# Designing a nanobody against ribosomal protein uS7

The target is small ribosomal subunit protein uS7 from Buchnera aphidicola subsp. Baizongia pistaciae.

Target sequence: MPRRRGIGHRKILSDPKFSSEMVAKLINIIMVDGKKSIAEEIVYQALTMLAKKIGKPELEVLELALENVRPTVEVKSRRVGGSTYQVPIEVRPVRRHALAMRWIVHSARKRIDKSMIIRLSNELSDAIENKGSAVKKREDVHRMAEANKAFAHYRW

Starting nanobody, numbered sequentially along the chain: QVQLVESGGGSVQAGGSLRLSCVASGDISRINIVGWFRQAPGKEREGVAALHVRIGKTYYADSVKGRFTVSLDNAKNTVYLQMNSLKPEDTALYYCAALVRIGYGDDYGVYAVYWGQGTQVTVSA

Modelled complex:
């Protein structure tokens, strides 16, 4: 298909089932090779499984899980005077959601369960209980930011 | 991971002394610096003293120089804070913290901090 003006655009729209931008974002992060319907099935089934387990609506269980994974700070490398330092920075709100979802998906993919549906549901379930690899990633990032703040005066 | 447990806090009259202990356990071989921090109610946490574990270099806040001494007992994996000539303004929750090397970046070490639970020091006028 030819393109006019070379202009393309893409929007993060609400997902068709829940009308949620957060669910739509999670689907996009899970999606491989443009296979959106497969990603939708994984996310919808994982959230339904989790909601039934927890006894709460799908969107609520997703928010509970993401709350424990969203970072507020991270570190960024900065070159000053020929030396490289890690500097704590506040994470923008949009990036907090994106990082939390990426960490959830990355951690789920590393689980040994047989299907991505089960892997994602279990990682989200662990996150609700403030455990699992995604929560650990957030904790590690916060500890690195704190280290660079707390011990700055004691240069090594 | 590294765990830190403080002890030795308590109440004392001005001019008195206390000795705080911080026992380290876990992956302690990667501890680079152990520091003592304090936080009084309504104030920000501040560094009080620190010890570089391998080279023995020490650091002190101006407010405690000459009164506080940090030391290490390698056999017990314990860092001490000897606090002499205590003043009411030394009243705070005292924390032990460890700066731990957890990896390497391109041209620098990657560090994380681990905190103890804190021990209360109260100095009466």
């Amino acid at each position: 298909m030819p393109r006019r003006r070379g202009i393309g655009h893409r929007k993060i729209l609400s997902d068709p089932k829940f009308s949620s931008e957060m669910v739509a974002k999670l689907i996009n992060i899970i999606m491989v090779d443009g296979k959106k319907s497969i990603a939708e099935e994984i996310v919808y089934q994982a959230l339904t499984m989790l909601a039934k387990k927890i006894g709460k609506p799908e969107l609520e269980v997703l928010e509970l899980a993401l709350e424990n994974v969203r970072p507020t700070v991270e570190v960024k490398s900065r070159r000053v005077g020929g030396s490289t330092y890690q500097v704590p920075i506040e994470v923008r709100p949009v990036r907090r959601h994106a990082l939390a979802m990426r960490w959830i998906v990355h951690s789920a993919r590393k689980r040994i369960d047989k299907s991505m549906i089960i892997r994602l549901s279990n990682e989200l379930s662990d996150a609700i209980e403030n455990k699992g690899s995604a929560v650990k990633k957030r904790e590690d990032v916060h500890r690195m930011a704190e280290a660079n703040k707390a011990f700055a005066h004691y240069r090594w | 991971q590294v765990q830190l447990v403080e002890s030795g806090g308590g109440s004392v009259q001005a001019g008195g002394s206390l000795r705080l202990s911080c026992v380290a356990s876990g992956d302690i071989s990667r501890i680079n610096i152990v520091g003592w921090f304090r936080q009084a109610p309504g104030k920000e946490r501040e560094g009080v003293a620190a010890l570089h574990v391998r080279i023995g270099k020490t650091y002190y806040a101006d407010s405690v120089k000459g009164r506080f001494t940090v030391s290490l007992d390698n056999a017990k994996n314990t860092v001490y804070l000897q606090m002499n000539s205590l003043k009411p303004e030394d009243t705070a929750l005292y924390y032990c913290a460890a700066l731990v090397r957890i990896g390497y970046g391109d041209d620098y070490g990657v560090y994380a901090v681990y905190w103890g639970q804190g021990t209360q020091v109260t100095v009466s006028a």

All structures and effects on binding described here are computed, not measured by experiment.

## Trial 1

The binder receives Gly35Asp in CDR1, Tyr59Phe in CDR2 and Val113Asp in CDR3. The starting design, our incumbent, has no reliable pose, so its contacts are unknown. True or false: these mutations are predicted to favor binding.

Result: False; they are predicted to disfavor it. The variant's placement is also uncertain, so contacts offer no explanation.

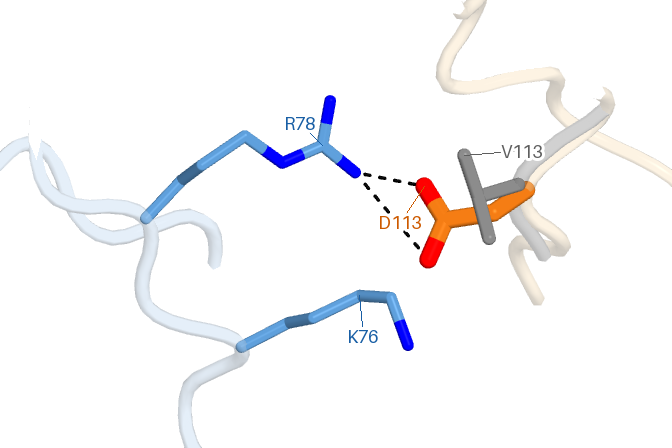
Val113Asp near target Lys76 and Arg78, with the old binder laid onto the new pose (old side chain gray, new orange, target residues blue). These views use one predicted model apiece and draw its polar contacts as dashes; a bond that most other predictions lack is treated as absent in the text.

## Trial 2

Leu99Ile, Val110Leu and Tyr114Phe make conservative changes to the starting design's CDR3. Pick the right word for the variant's predicted binding: stronger or weaker?

Result: Weaker. Reshaping these side chains yields no dependable pose to interpret.

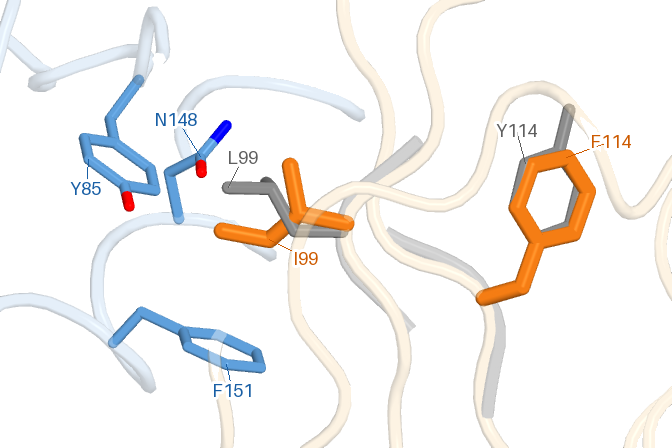
Leu99Ile and Tyr114Phe near target Tyr85, Asn148 and Phe151, with the old binder superimposed on the new pose.

## Trial 3

Tyr111Phe removes a hydroxyl from CDR3, and Val113Tyr adds an aromatic ring nearby. Does this variant represent an improvement in predicted binding?

Result: No, a regression. How it meets the target remains unresolved.

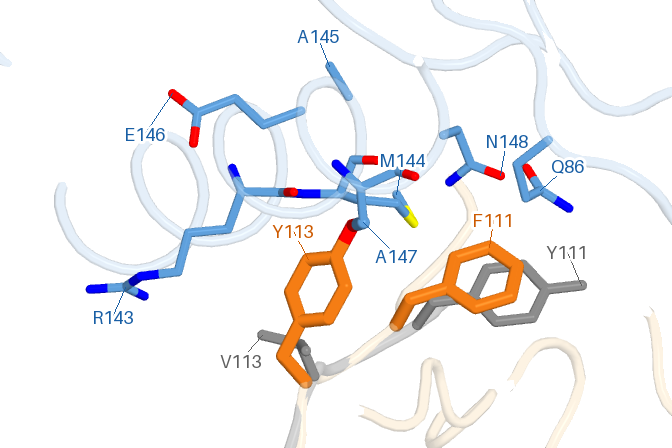
Val113Tyr and Tyr111Phe near target Gln86 and Arg143 through Asn148, with the old binder laid onto the new pose.

## Trial 4

Tyr59Glu in CDR2 joins Ala98Phe, Tyr108Phe and Tyr111Gly in CDR3. Is predicted binding preserved, improved or reduced?

Result: Reduced. Three tyrosines go at once, but without a trustworthy pose the loss cannot be traced to any of them.

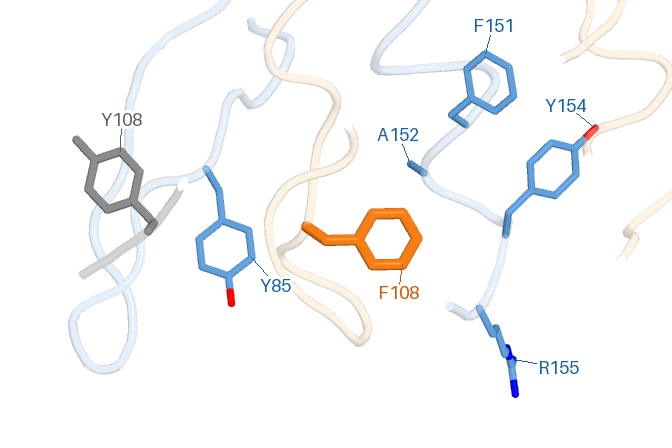
Tyr108Phe near target Tyr85, Phe151 and Tyr154, with the old binder overlaid on the new pose.

## Trial 5

In CDR3, Asp107Gly removes a charge and frees the backbone, while Ala112Pro stiffens it. Is the variant predicted to bind more strongly?

Result: No, it is predicted to bind more weakly. Its position on the target is still in doubt.

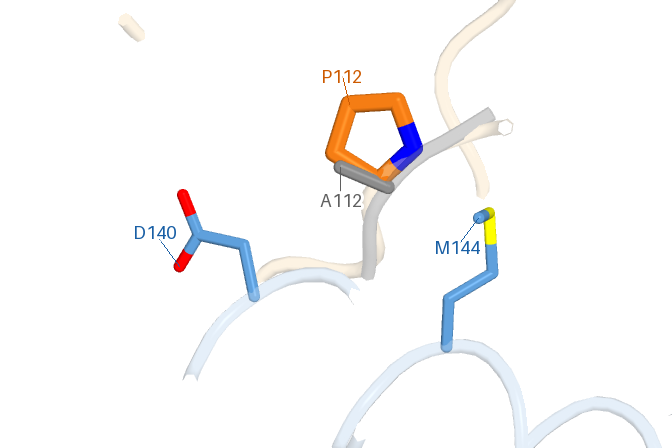
Ala112Pro near target Asp140 and Met144, with the old binder laid onto the new pose.

## Trial 6

Asn32Gly removes a CDR1 side chain, and Ala50Glu adds an acid to CDR2. True or false: relative to the incumbent, this pair is expected to favor binding.

Result: False; it is expected to disfavor binding. The model is too uncertain to say why.

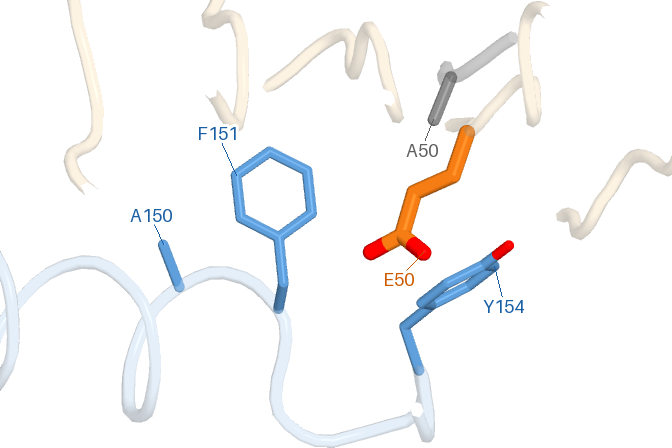
Ala50Glu with target Ala150, Phe151 and Tyr154.

## Trial 7

All three loops change: Ile33Leu in CDR1, Ala50Trp in CDR2, and Asp107Gln and Tyr111Leu in CDR3. Is the modelled binding stronger or weaker?

Result: Weaker. Again no credible interface emerges.

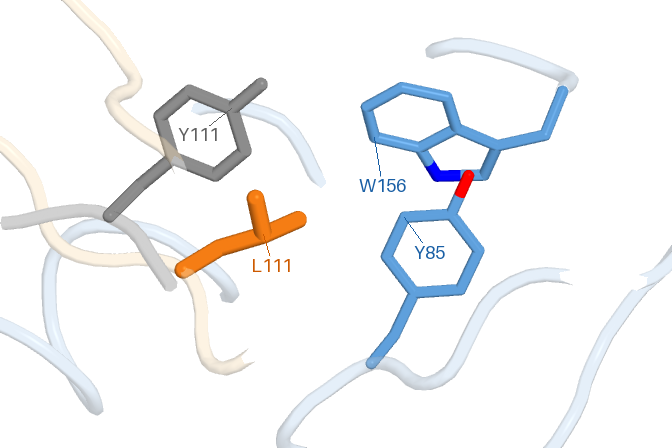
Tyr111Leu with target Tyr85 and Trp156.

## Trial 8

Asn32Glu in CDR1 and Tyr108Glu in CDR3 add negative charge, while Val113Phe and Tyr114Leu shift an aromatic ring along CDR3. Does this variant improve predicted binding?

Result: No, it is a regression. With no settled pose, the effects of charge and shape cannot be told apart.

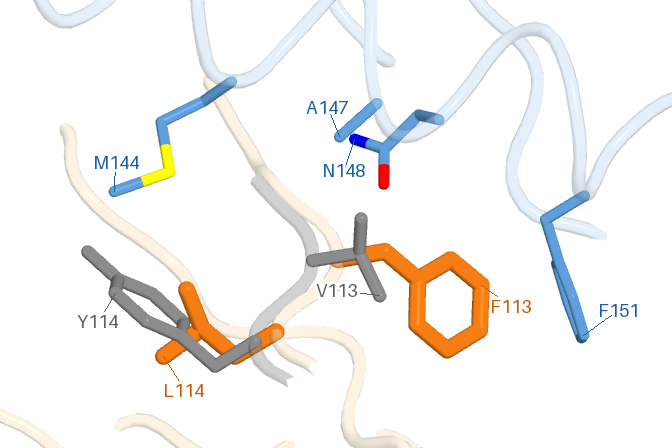
Val113Phe and Tyr114Leu near target Met144, Ala147, Asn148 and Phe151, with the old binder superimposed on the new pose.

## Trial 9

Ala50Trp enlarges a CDR2 side chain, alongside Val110Ala and Tyr114Arg in CDR3. Is computed binding preserved, improved or reduced?

Result: Reduced, with no reliable contacts to explain it. The starting design remains the incumbent.

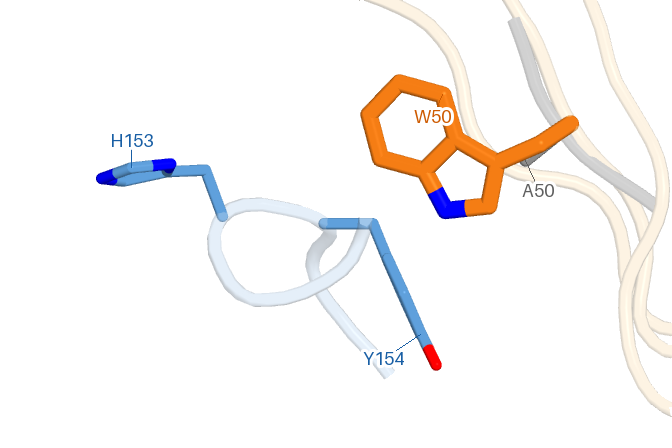
Ala50Trp near target His153 and Tyr154, with the old binder laid onto the new pose.

## Trial 10

Ser29Asp in CDR1 accompanies Gly105Arg, Gly109Met and Tyr111Pro in CDR3. None of the old residues has a known contact. Is the variant predicted to bind more strongly?

Result: Yes, it is predicted to bind far more strongly, and it becomes the incumbent. A defined pose appears at the target's C-terminal end. Binder Arg105 packs against target Asp140 and forms a salt bridge with it. Binder Met109 rests on target Trp156, and binder Pro111 lies against target Met144, Ala147 and Trp156. Binder Asp29 has no consistent partner.

Pairing opposite charges and covering a hydrophobic patch plausibly anchor the loop. Replacing two glycines and adding a proline may also stiffen it. Because the mutations arrive together, none can take sole credit.

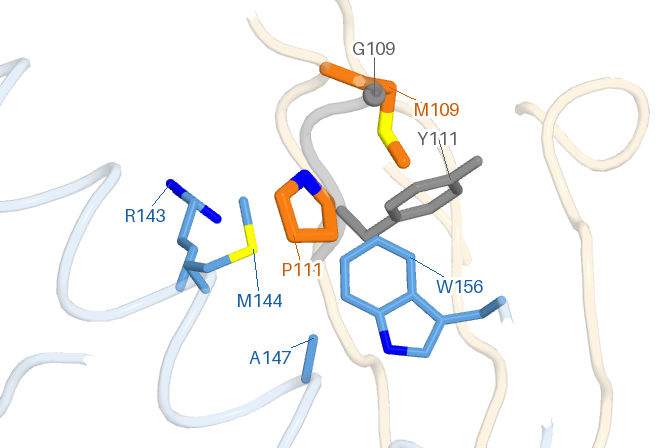
Tyr111Pro and Gly109Met near target Arg143, Met144, Ala147 and Trp156, with the old binder laid onto the new pose.

## Trial 11

The mutations are Gly35Asp (CDR1), Tyr59Asp (CDR2), and Tyr108Phe and Val110Leu (CDR3). In the incumbent, Gly35 grazes target Phe151 and Tyr59 packs against target Tyr154. Binder Tyr108 brushes target Lys137 and Asp140, while binder Val110 leans on that same aspartate. True or false: these mutations are predicted to favor binding.

Result: False; they are predicted to disfavor it strongly. The defined pose is lost and the incumbent stays. Placing acids beside the target's aromatic rings may be costly, since a charge sheds water poorly, but the CDR3 changes could also contribute.

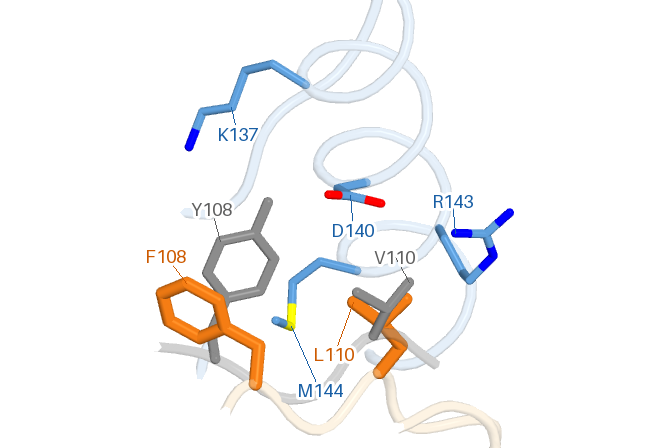
Tyr108Phe and Val110Leu with target Lys137, Asp140, Arg143 and Met144.

## Trial 12

Ile33Val shortens a CDR1 side chain that packs against target Phe151 and Trp156. Arg101Ile replaces a CDR3 residue with no lasting target contact. Pick the right word for predicted binding: stronger or weaker?

Result: Stronger, and both mutations carry forward. Binder Val33 keeps the old partners and also meets target Tyr154, while binder Ile101 now packs against target Trp156. Elsewhere, binder Val113 loses contact with target Glu146. Trading an unengaged charge for a hydrocarbon likely suits the tryptophan ring, and valine may let the target's aromatics settle closer. The two effects are not separated.

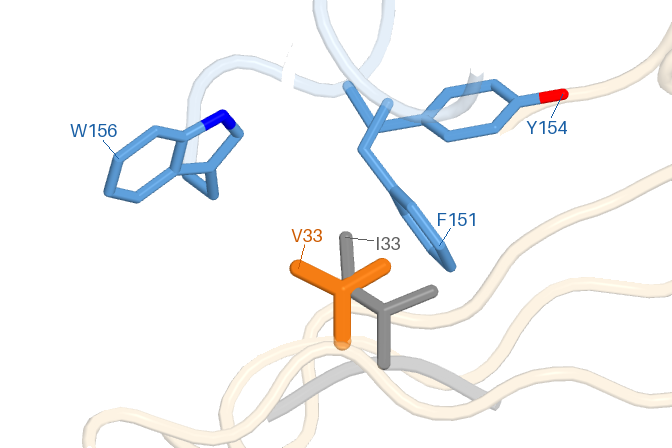
Ile33Val with target Phe151, Tyr154 and Trp156.

## Trial 13

Val33Ile in CDR1 comes with Met109Pro and Pro111Tyr in CDR3. Binder Val33 contacts target Phe151, Tyr154 and Trp156. Binder Met109 only skims target Met144 and Trp156, whereas binder Pro111 packs against both, as well as target Arg143 and Ala147. Does the variant represent an improvement in predicted binding?

Result: No, a large regression, and the incumbent stays. The pose becomes uncertain. Isoleucine at binder position 33 was compatible with a defined pose in trial 10, so suspicion falls more on CDR3, where moving the proline could reshape the loop.

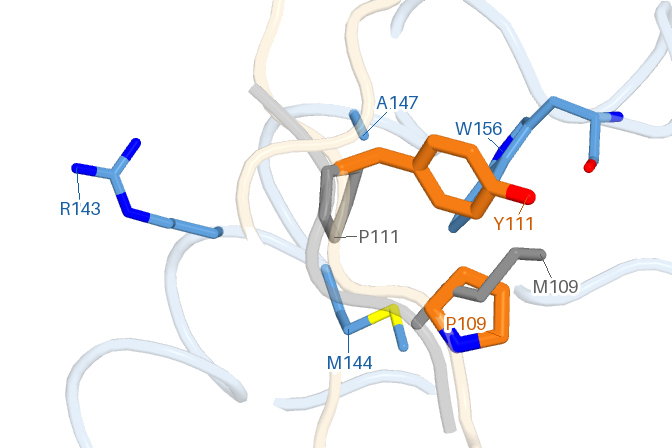
Pro111Tyr and Met109Pro near target Arg143, Met144, Ala147 and Trp156, with the variant laid onto the earlier design's pose.

## Trial 14

Asn32Leu replaces a CDR1 residue that lightly touches target Trp156. Pro111Tyr again replaces the CDR3 proline seated against target Arg143, Met144, Ala147 and Trp156. Is predicted binding preserved, improved or reduced?

Result: Greatly reduced, so the incumbent stays. Binder Tyr111 retains only target Met144, and binder Leu32 finds no stable partner. Binder Val33 loses target Tyr154, binder Tyr59 loses its hydrogen bond to that residue's backbone, and binder Ile101 leaves target Trp156. New packing of binder His52 on target Trp156 and binder Tyr108 on target Lys137 does not compensate.

Tyrosine may be too bulky for the space proline fills, displacing neighboring contacts. That fits trial 13, although neither trial tests Pro111Tyr alone.

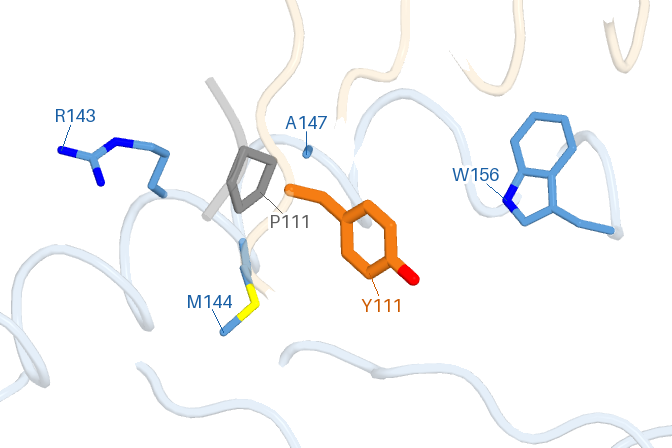
Pro111Tyr with target Arg143, Met144, Ala147 and Trp156.

## Trial 15

Ile28Thr and Asn32Lys in CDR1 join Ile55Lys in CDR2. Neither isoleucine holds a persistent target contact, and Asn32 just brushes target Trp156. Is the variant predicted to bind more strongly?

Result: Yes, it is predicted to bind more strongly, and all three mutations carry forward. Binder Lys32 packs against target Trp156 and hydrogen-bonds to its backbone, while binder Thr28 and Lys55 remain unengaged. Binder His52 gains a hydrogen bond to the backbone of target Tyr154. Binder Val33 loses its packing with that tyrosine, and binder Tyr108 loses target Met144.

Lysine offers a long hydrocarbon stem and a charged donor at its tip, which may suit a tryptophan that ends the target chain. This is the most visible explanation, but the other two mutations may contribute.

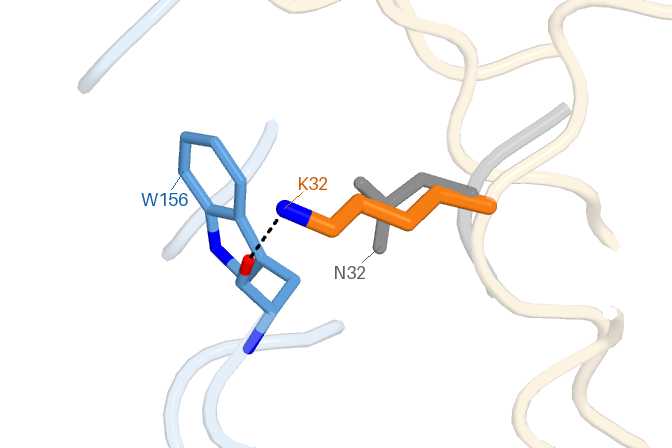
Asn32Lys with target Trp156.

## Trial 16

Val33Arg replaces the CDR1 residue packed against target Phe151 and Trp156. Tyr108Phe removes the hydroxyl from a CDR3 residue that both packs against and hydrogen-bonds to target Asp140. True or false: relative to the incumbent, this pair is expected to favor binding.

Result: False; it is expected to disfavor binding heavily. No dependable pose survives. Arginine probably fits poorly among the aromatic rings, and phenylalanine cannot donate the hydrogen bond. Either or both could be responsible.

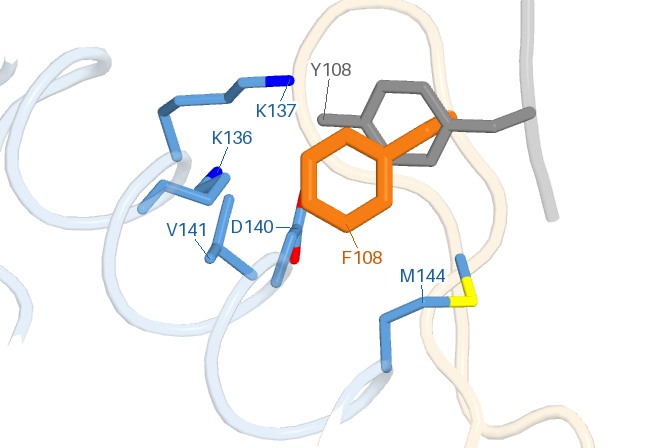
Tyr108Phe near target Lys136, Lys137, Asp140, Val141 and Met144, with the variant laid onto the earlier design's pose.

## The final design

The best design is the trial 15 variant, which combines the mutations of trials 10, 12 and 15. Its modelled interface is confident, and its predicted binding is far better than that of the starting design.

Final sequence: QVQLVESGGGSVQAGGSLRLSCVASGDTDRIKVVGWFRQAPGKEREGVAALHVRKGKTYYADSVKGRFTVSLDNAKNTVYLQMNSLKPEDTALYYCAALVIIGYRDDYMVPAVYWGQGTQVTVSA

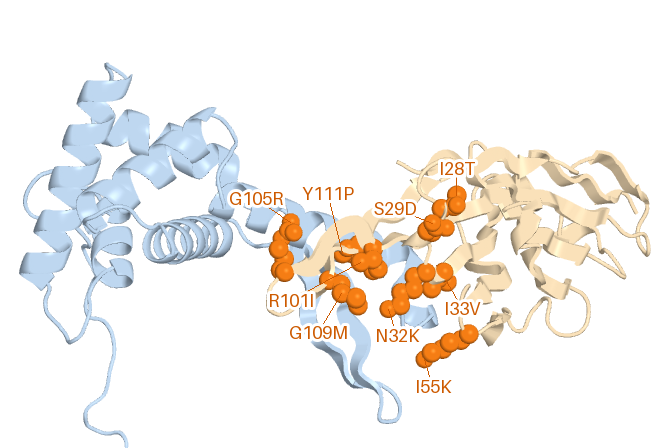
The whole final complex, with the target pale blue, the binder pale orange and side chains that differ from the start as orange spheres.

## What this target wants from a binder

The predictions favor hydrophobic cover for the target's C-terminal aromatics. Binder Val33 and Leu99 pack against target Phe151 and Trp156, with binder Ile101 adding to the tryptophan and binder Ala97 and Val113 to the phenylalanine. Binder Ala50 and Tyr59 meet target Tyr154. The framework helps too: binder Phe37 lies against target Ala150, Phe151 and Tyr154, and binder Trp115 against target Ala150. At binder position 111, compact proline is favored against target Met144, Ala147 and Trp156.

Around this patch, the models favor polar partners. Binder Lys32 hydrogen-bonds to the backbone of target Trp156, and binder His52 and Tyr59 to that of target Tyr154. Target Asp140 takes a salt bridge from binder Arg105 and a hydrogen bond from binder Tyr108, while binder Ile102 and Val110 pack against target Arg143.

The predictions argue against charges at binder positions 33, 35 and 59, a bulky ring at 111, and removal of the hydroxyl at 108. Each was tried only alongside other mutations, so these cautions remain inferences.